The binder, an antibody Fv, covers a small patch of a bacterial ribosome-associated protein, where the end of a helix runs into neighbouring loops. The helix presents a leucine, a glutamine and a glutamate, while the loops add aliphatic and polar residues, including an adjacent tyrosine and arginine. All structures and effects on binding described here are computed, not measured, and may be mistaken.

Target sequence: MEKIIELKDEFIRLDQALKRGDLVQSGGHAKLLIQEGQVLVNGEVEYRRGKKLLAGDRISLNGQELLIK

Starting design: VH: EVTLKESGPALVKPTQTLTLTCTFSGFSLSTSINFVGWIRQPPGKALEWLANIYSQDPKAYNPSLKNRLTISKDTSKNQVVLTMTNMDPVDTATYYCARGVSPQFDVWGQGTMVTVSS VL: DIQMTQSPSSLSASVGDRVTITCLASEDIDNRLAWYQQKPGKAPKLLIYAASSLQSGVPSRFSGSGSGTDYTLTISSLQPEDFATYYCQQGYSLPFTFGGGTKVEIK

Predicted starting complex, target first:
């Protein structure tokens, strides 16, 4: 099931998006999962917790998906 | 104890496809944070990352080689297979497989030397 | 791609010397920096991860420091078994990239 994350500003950081989408419990939890290679951005493994996400970006973690709008 | 071992041909002719197998033990690629990567090193030169395969089925490839590389796994056999097409003498290198749990490789195989020559 | 520039490319040192090796990243890598040791004919061995964390089983004479783009590996008192080539690797962004290596030789 895909969740929608609506941008408040020009972008949202990957770790923040994961928190706001309730895919992680904390920023530290996000950092760990990102560093373990478990998070995809637009189908590719992303290691940058501060990756700037723009409208149209898709995030995947453990089969759960976020769409940035 | 975590171990990995590479196997495959020592000699490949230009244009042929290289197939390398990494057989590992002491960890799983089915439902874990482990991943296996391939790294090569031409004689006397620096290391070059080639590809990763993760337990949750994503794959990552070095973009400079993406159209030539395919990585797959057989989790029931604890094996990872790397295929590299259209081999060229510049691809002569020692090829390593290695385990990671974070964005580095903490256990490496011994490596296998692959020579590409007519 | 993030370029990793190591310096020096080689150095000569004596047993007991303090050795420093530097690694410069082309952009901020948020401490996602690993150091490897490689002896001739052998696979690389992980020494340091996350810029400053010592891998299990690695002697405490090895230490890592730095942040942002500038990172340093220090060997506080060089031992005979430390003559090897050392590589840094960034794990901040794919593709993972390695420095060109620093060969540490007997003076």
């Amino acid at each position: 099931m895909e969740k929608i994350i609506e941008l408040k500003d020009e972008f949202i950081r990957l770790d923040q998006a994961l928190k706001r989408g309730d895919l992680v419990q904390s920023g530290g939890h996000a950092k760990l999962l990102i560093q373990e290679g478990q998070v995809l951005v637009n189908g590719e493994v992303e290691y940058r917790r501060g990756k700037k996400l723009l409208a149209g970006d898709r995030i995947s973690l453990n089969g759960q998906e976020l769409l940035i709008k | 104890e975590v171990t990995l071992k590479e196997s495959g041909p020592a000699l490949v002719k230009p244009t042929q496809t290289l197939t390398l197998t990494c057989t590992f033990s002491g960890f799983s690629l089915s439902t874990s944070i482990n991943f296996v990567g391939w790294i090569r090193q031409p004689p006397g030169k620096a290391l070059e990352w080639l590809a990763n395969i993760y337990s949750q089925d994503p794959k990552a490839y070095n973009p400079s080689l993406k159209n030539r590389l395919t990585i797959s796994k057989d989790t029931s056999k604890n094996q990872v297979v790397l295929t590299m097409t259209n081999m060229d003498p510049v691809d002569t290198a020692t090829y390593y497989c290695a385990r990671g749990v974070s964005p580095q490789f903490d256990v490496w195989g011994q490596g296998t030397m692959v020579t590409v020559s007519s | 791609d993030i370029q990793m520039t190591q310096s020096p490319s080689s150095l000569s040192a004596s047993v007991g010397d303090r050795v420093t090796i530097t690694c410069l990243a082309s952009e901020d890598i948020d401490n996602r920096l690993a150091w490897y040791q490689q002896k001739p004919g052998k696979a690389p061995k992980l020494l340091i991860y996350a810029a400053s964390s010592l891998q299990s089983g690695v002697p405490s004479r090895f230490s890592g420091s730095g942040s942002g783009t500038d990172y340093t590996l220090t060997i506080s008192s060089l031992q005979p078994e430390d003559f090897a080539t050392y590589y840094c690797q960034q794990g901040y962004s794919l593709p993972f990239t390695f420095g060109g290596g620093t060969k540490v030789e007997i003076k």

Binder residues carry the prefix H: (heavy) or L: (light) and are numbered sequentially along each chain; target residues have no prefix. Initially, H:Y54, H:P103, L:L94 and L:F96 gather around Y47, while H:I33, H:P58, L:R32 and L:Y92 cover the nearby surface. Each variant is made from the best design so far, the incumbent, and compared with it.

The first variant, H:F35I/L:F96L, replaces two phenylalanines: H:F35 grazes Y47, and L:F96 rests against it. The modelled interaction gets weaker, and the starting design stays. No reliable pose emerges. Aromatic rings may suit the tyrosine's surroundings better than aliphatic groups, but this pair cannot apportion the loss.

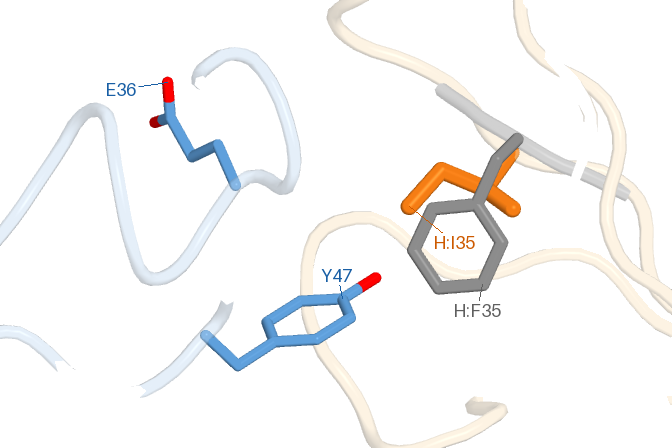
H:F35I near E36 and Y47, overlaid on the earlier design's pose, with the old side chain gray, the new one orange and target residues blue. These views use one predicted model apiece and draw its polar contacts as dashes; the text follows the consensus of the predictions, so the two can differ.

In H:S102M/L:R32Y, the outgoing CDR-H3 serine only brushes Q35, while the CDR-L1 arginine lies against Q35 and hydrogen-bonds to the Y47 backbone. The pair strengthens the modelled interaction and is carried forward. H:M102 now packs against Q35, and L:Y32 keeps the arginine's contacts while adding a hydrogen bond to Q35. Fuller engagement of this glutamine probably helps, though neither swap can be credited alone.

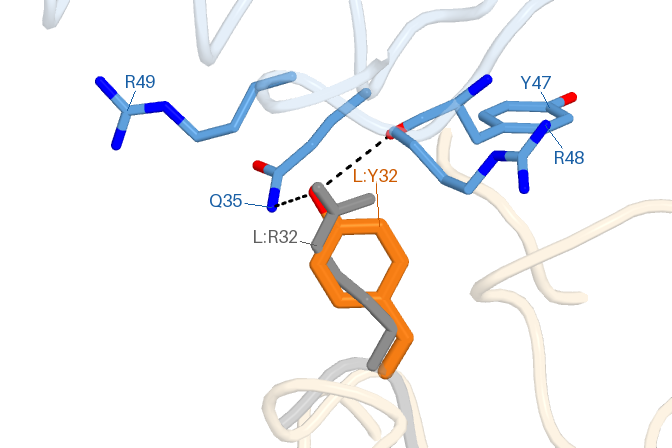
L:R32Y with target residues Q35, Y47, R48 and R49.

H:I33P alters a CDR-H1 residue that leans on E36. The modelled interaction grows stronger, and proline joins the incumbent. It touches the same glutamate, so the contacts do not explain the gain; its ring may hold the loop in a favorable shape.

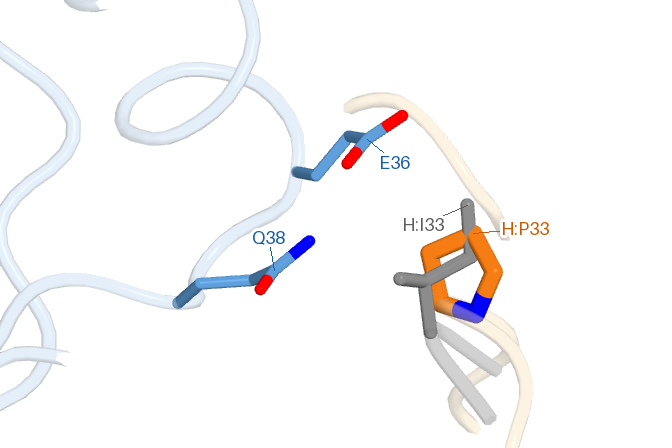
H:I33P beside target residues E36 and Q38.

H:P103N puts a polar amide in place of the CDR-H3 proline lying against Y47. The result is a much weaker modelled interaction, and the swap is dropped. The binder cannot be placed with confidence. Asparagine plausibly sacrifices both the proline's fit against the tyrosine and its restraint on the backbone.

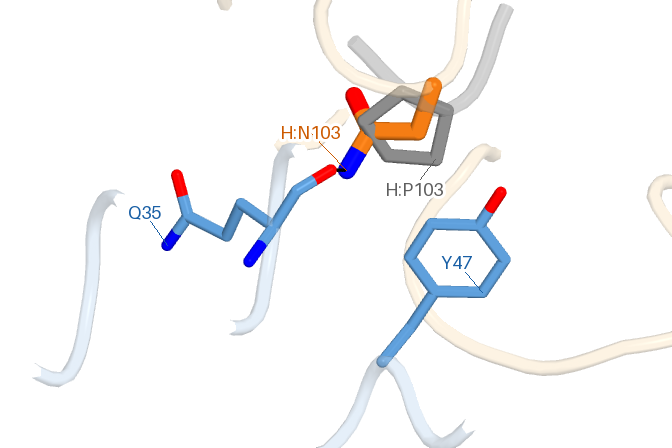
H:P103N beside target residues Q35 and Y47.

Nearby, H:V101K replaces a valine in marginal contact with Q35 and E36. The modelled interaction is essentially unchanged, so valine stays. Lysine remains just as peripheral and forms no salt bridge with E36, which may be why the complementary charge brings nothing.

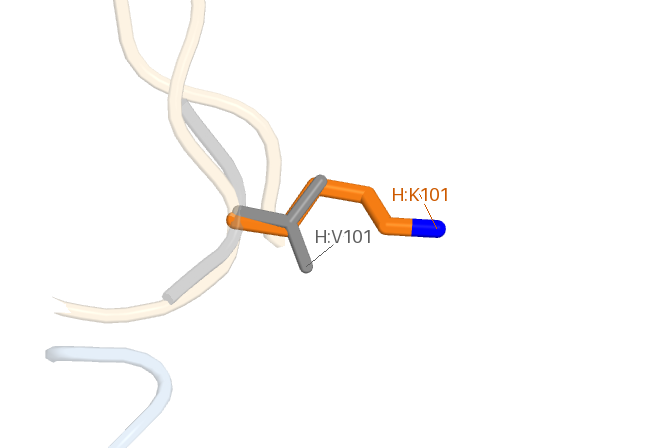
The H:V101K swap in close-up.

H:P103I exchanges the proline against Y47 for a branched, nonpolar side chain. The modelled interaction weakens sharply, and the incumbent stands. There is no trustworthy pose to inspect, but similar losses with asparagine and isoleucine suggest that proline's geometry matters more than hydrophobicity alone.

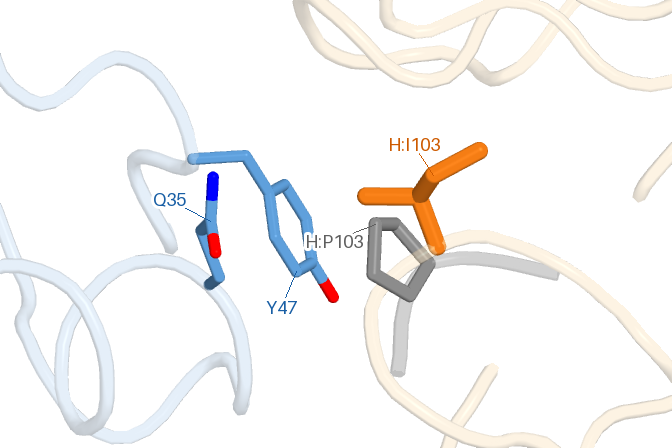
H:P103I with target residues Q35 and Y47.

H:F35W enlarges the CDR-H1 ring that skims Y47. This gives a weaker modelled interaction and is not kept. Tryptophan reaches E36 as well as Y47 but touches both only lightly. Together with the earlier pair containing isoleucine, this hints at a space best fitted by phenylalanine.

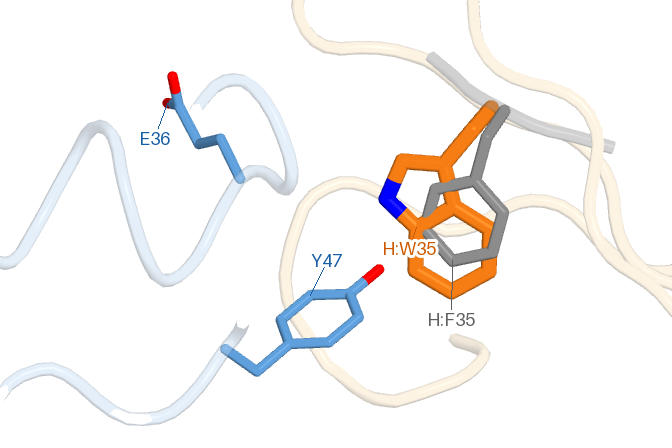
H:F35W near target residues E36 and Y47.

In CDR-H2, H:P58A trims a proline seated on L40 and V45. The modelled interaction gets stronger, making this variant the incumbent. Alanine scarcely reaches either residue, and H:Y54 loses its packing against Y47, but H:Q56 gains a hydrogen bond to the G37 backbone. Removing the ring may let the loop settle into a better position.

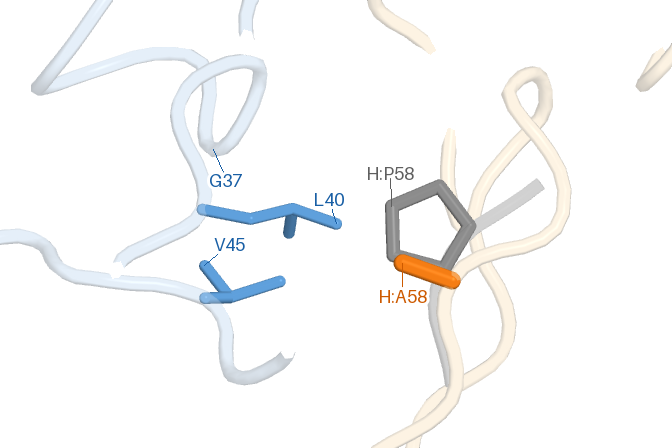
H:P58A with target residues G37, L40 and V45.

H:N52M/H:Y54I changes the same loop, where H:N52 grazes Y47 and H:Y54 rests on V45 while hydrogen-bonding to Y47. The modelled interaction becomes far weaker, and both swaps are discarded. No dependable pose is found. Isoleucine cannot supply the tyrosine's side-chain hydrogen bond, a likely cost, although the longer methionine could also interfere.

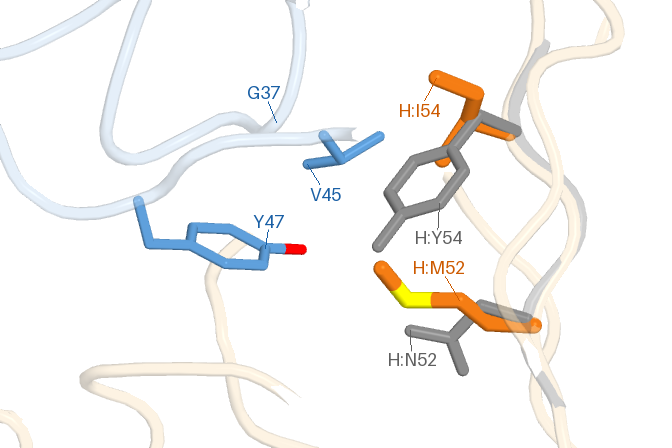
H:N52M/H:Y54I overlaid on the earlier design's pose, with target residues G37, V45 and Y47.

L:F96L, now on its own, removes the CDR-L3 ring that lies against Y47. A weaker modelled interaction follows, so phenylalanine remains. Leucine hardly reaches Y47, and L:Y32 loses both its packing and its backbone hydrogen bond there. L:L94 gains contact with V45, apparently too little to offset the looser enclosure of the tyrosine.

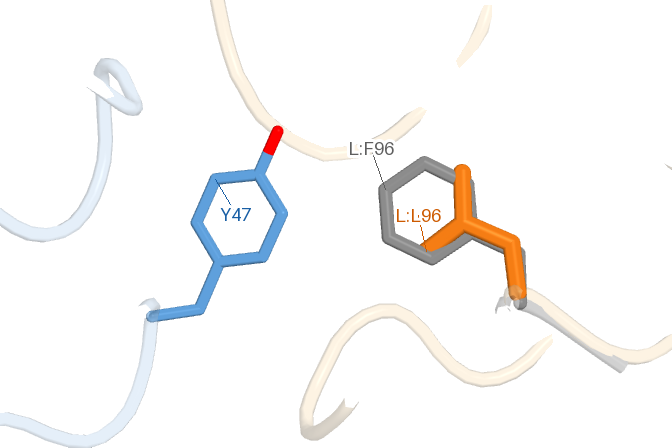
L:F96L beside target residue Y47.

H:P33L substitutes a larger, more flexible residue for the proline on E36. The modelled interaction weakens, and proline is retained. Leucine touches both E36 and Q38, and H:Y54 regains its packing against Y47, so the contacts do not account for the decline. A conformational benefit of proline would explain its advantage over both leucine and isoleucine.

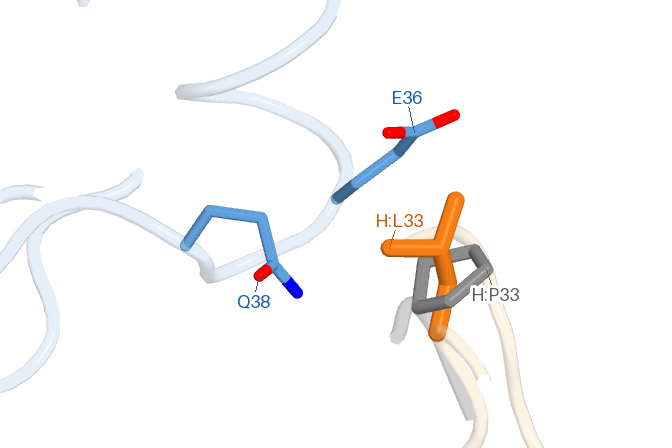
H:P33L with target residues E36 and Q38.

H:P33H/H:N52D replaces that same proline on E36 along with the asparagine at the edge of Y47. The modelled interaction is much weaker, and neither swap survives. The pose is too uncertain to interpret. Losing the proline's restraint and introducing a negative charge near the interface could each contribute.

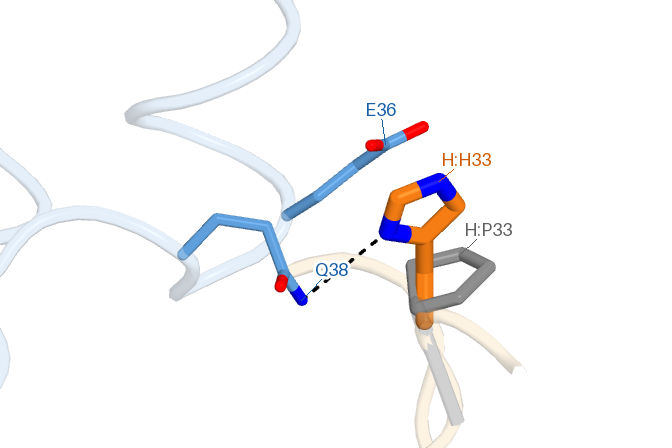
H:P33H near target residues E36 and Q38.

H:P103R brings a long, charged side chain to the site where proline meets Y47. It greatly weakens the modelled interaction and is set aside. In a shifted pose, arginine contacts Q35 and Y47 and hydrogen-bonds to the Q35 backbone. H:K59 forms a backbone hydrogen bond with V45, while R48 gains a salt bridge to L:E27 and a hydrogen bond to L:S93. However, H:P33 leaves E36, H:Q56 loses G37 and H:M102 leaves Q35, suggesting that the new polar contacts cannot replace the arrangement proline supports.

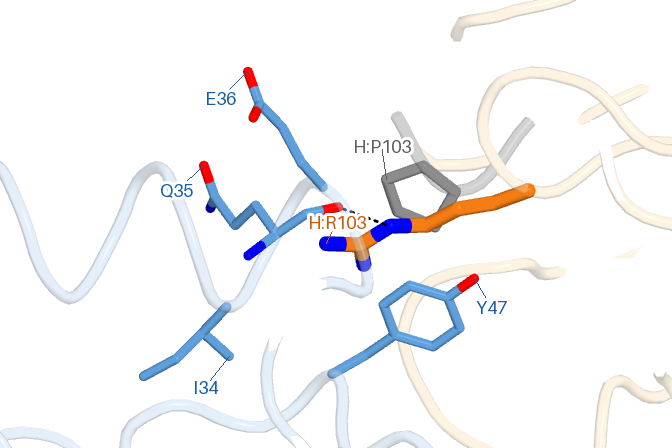
H:P103R among target residues I34, Q35, E36 and Y47.

L:Y32Q/L:S93Q replaces a tyrosine that packs against Q35 and Y47 and bonds to the latter's backbone, together with a CDR-L3 serine that brushes R48. The modelled interaction strengthens, and both glutamines enter the incumbent. L:Q32 trades the tyrosine's contacts for a hydrogen bond to Q35, while L:Q93 stays at the fringe of R48. Pairing two amides may be favorable, but the contacts do not clearly explain the gain or assign it to either swap.

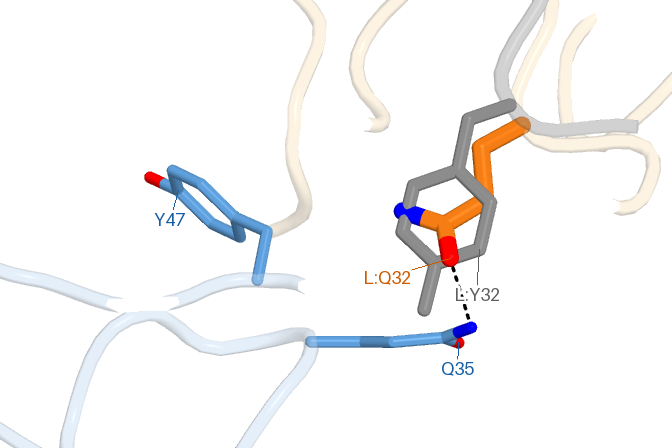
L:Y32Q with target residues Q35 and Y47.

H:P103V offers a residue close in size to the proline, which now rests on both Q35 and Y47. The modelled interaction comes out far weaker, leaving the incumbent in place. Valine keeps both contacts, while H:S32 reaches Q38, H:M102 reaches the target's L32 and L:Q93 hydrogen-bonds to R48. These additions cannot explain a loss, which again points toward proline's ring geometry.

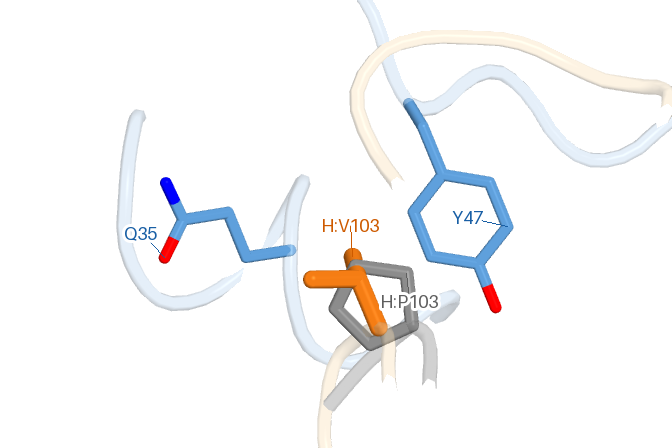
H:P103V beside target residues Q35 and Y47.

H:Q56W/H:M102T changes the glutamine bonded to the G37 backbone and the methionine lying across Q35 and E36. The modelled interaction holds about level, and the pair is not adopted. Tryptophan preserves the hydrogen bond and spreads over E36, G37 and Q38, whereas threonine retains only Q35. L:Q93 also settles against R48, and L:L94 against V45. Gains and losses may cancel, or both swaps may be nearly neutral.

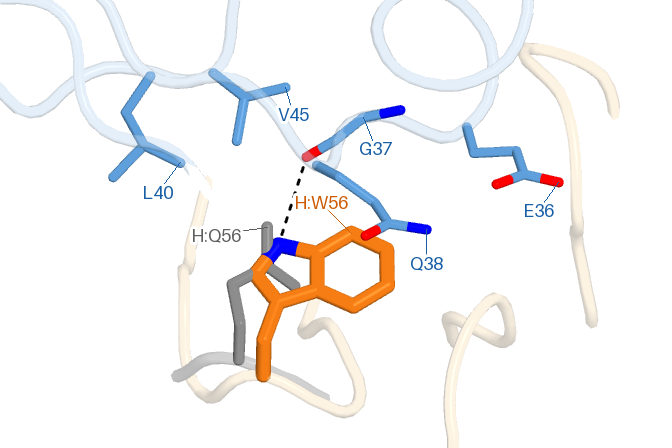
H:Q56W with target residues E36, G37, Q38, L40 and V45.

H:P33L/H:Y54T removes the proline on E36 and the tyrosine that contacts V45 and Y47, hydrogen-bonding to the latter. The modelled interaction gets much weaker, so the incumbent is kept. No pose is reliable. Since H:P33L alone costs less in an earlier incumbent, the short threonine probably adds to the loss by failing to span the tyrosine's contacts.

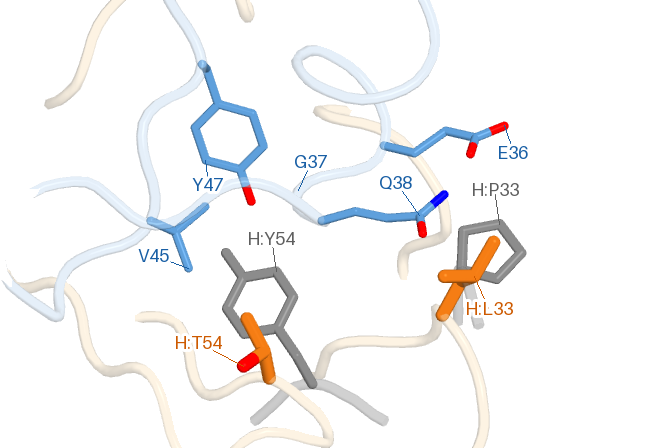
H:P33L/H:Y54T with target residues E36, G37, Q38, V45 and Y47.

H:P103R/L:Q93S replaces the proline against Q35 and Y47 and reverts the glutamine that skims R48. The modelled interaction is far weaker, and the pair is rejected. Arginine packs against Y47 and bonds to its backbone, and the H:M102 backbone also bonds to Y47. L:S93 meets R48 and L:L94 meets V45, but L:Q32 loses its hydrogen bond to Q35. Given the earlier single swaps, removing the proline is the likelier cause.

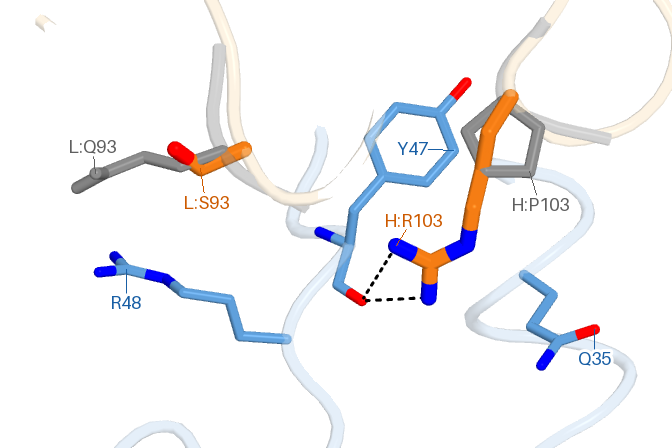
H:P103R/L:Q93S with target residues Q35, Y47 and R48.

The best design overall is the incumbent established by L:Y32Q/L:S93Q, which differs from the start by H:I33P/H:P58A/H:S102M/L:R32Q/L:S93Q. Its modelled interaction is far stronger than the starting design's, and its interface is predicted with confidence.

Final design: VH: EVTLKESGPALVKPTQTLTLTCTFSGFSLSTSPNFVGWIRQPPGKALEWLANIYSQDAKAYNPSLKNRLTISKDTSKNQVVLTMTNMDPVDTATYYCARGVMPQFDVWGQGTMVTVSS VL: DIQMTQSPSSLSASVGDRVTITCLASEDIDNQLAWYQQKPGKAPKLLIYAASSLQSGVPSRFSGSGSGTDYTLTISSLQPEDFATYYCQQGYQLPFTFGGGTKVEIK

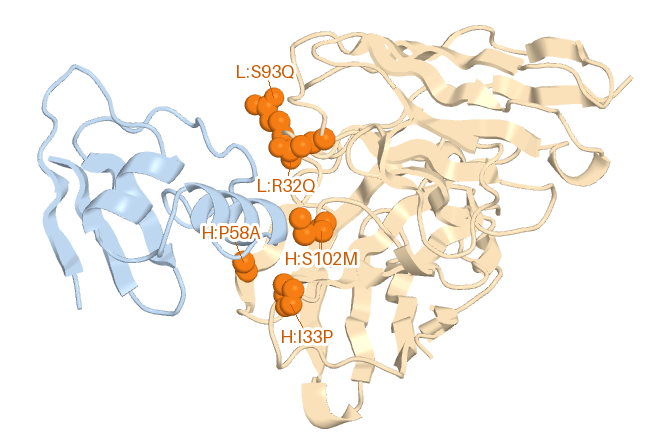
The whole final complex, with the target pale blue, the binder pale orange and side chains that differ from the start as orange spheres.

Against this target, the predictions favor enclosing Y47 with rings and nonpolar side chains: proline at H:103, phenylalanine at L:96, and a tyrosine at H:54 that hydrogen-bonds to it while also covering V45. L:L94 completes the enclosure and L:Y92 covers R48, though neither is varied here. Along the helix, they favor proline at H:33 against E36. Methionine at H:102 across Q35 and E36 and a hydrogen-bonding glutamine at L:32 also fit, although their support comes from paired swaps. Alanine is preferred to proline at H:58, alongside a hydrogen bond from H:56 to the G37 backbone.

The predictions argue most firmly against replacing H:P103, whether by a polar, aliphatic or positively charged residue. They also disfavor losing the rings at H:33, H:54 or L:96, and enlarging H:F35. Additional contacts alone are a poor guide on this surface, where preserving the shape of the binder's loops appears to matter more.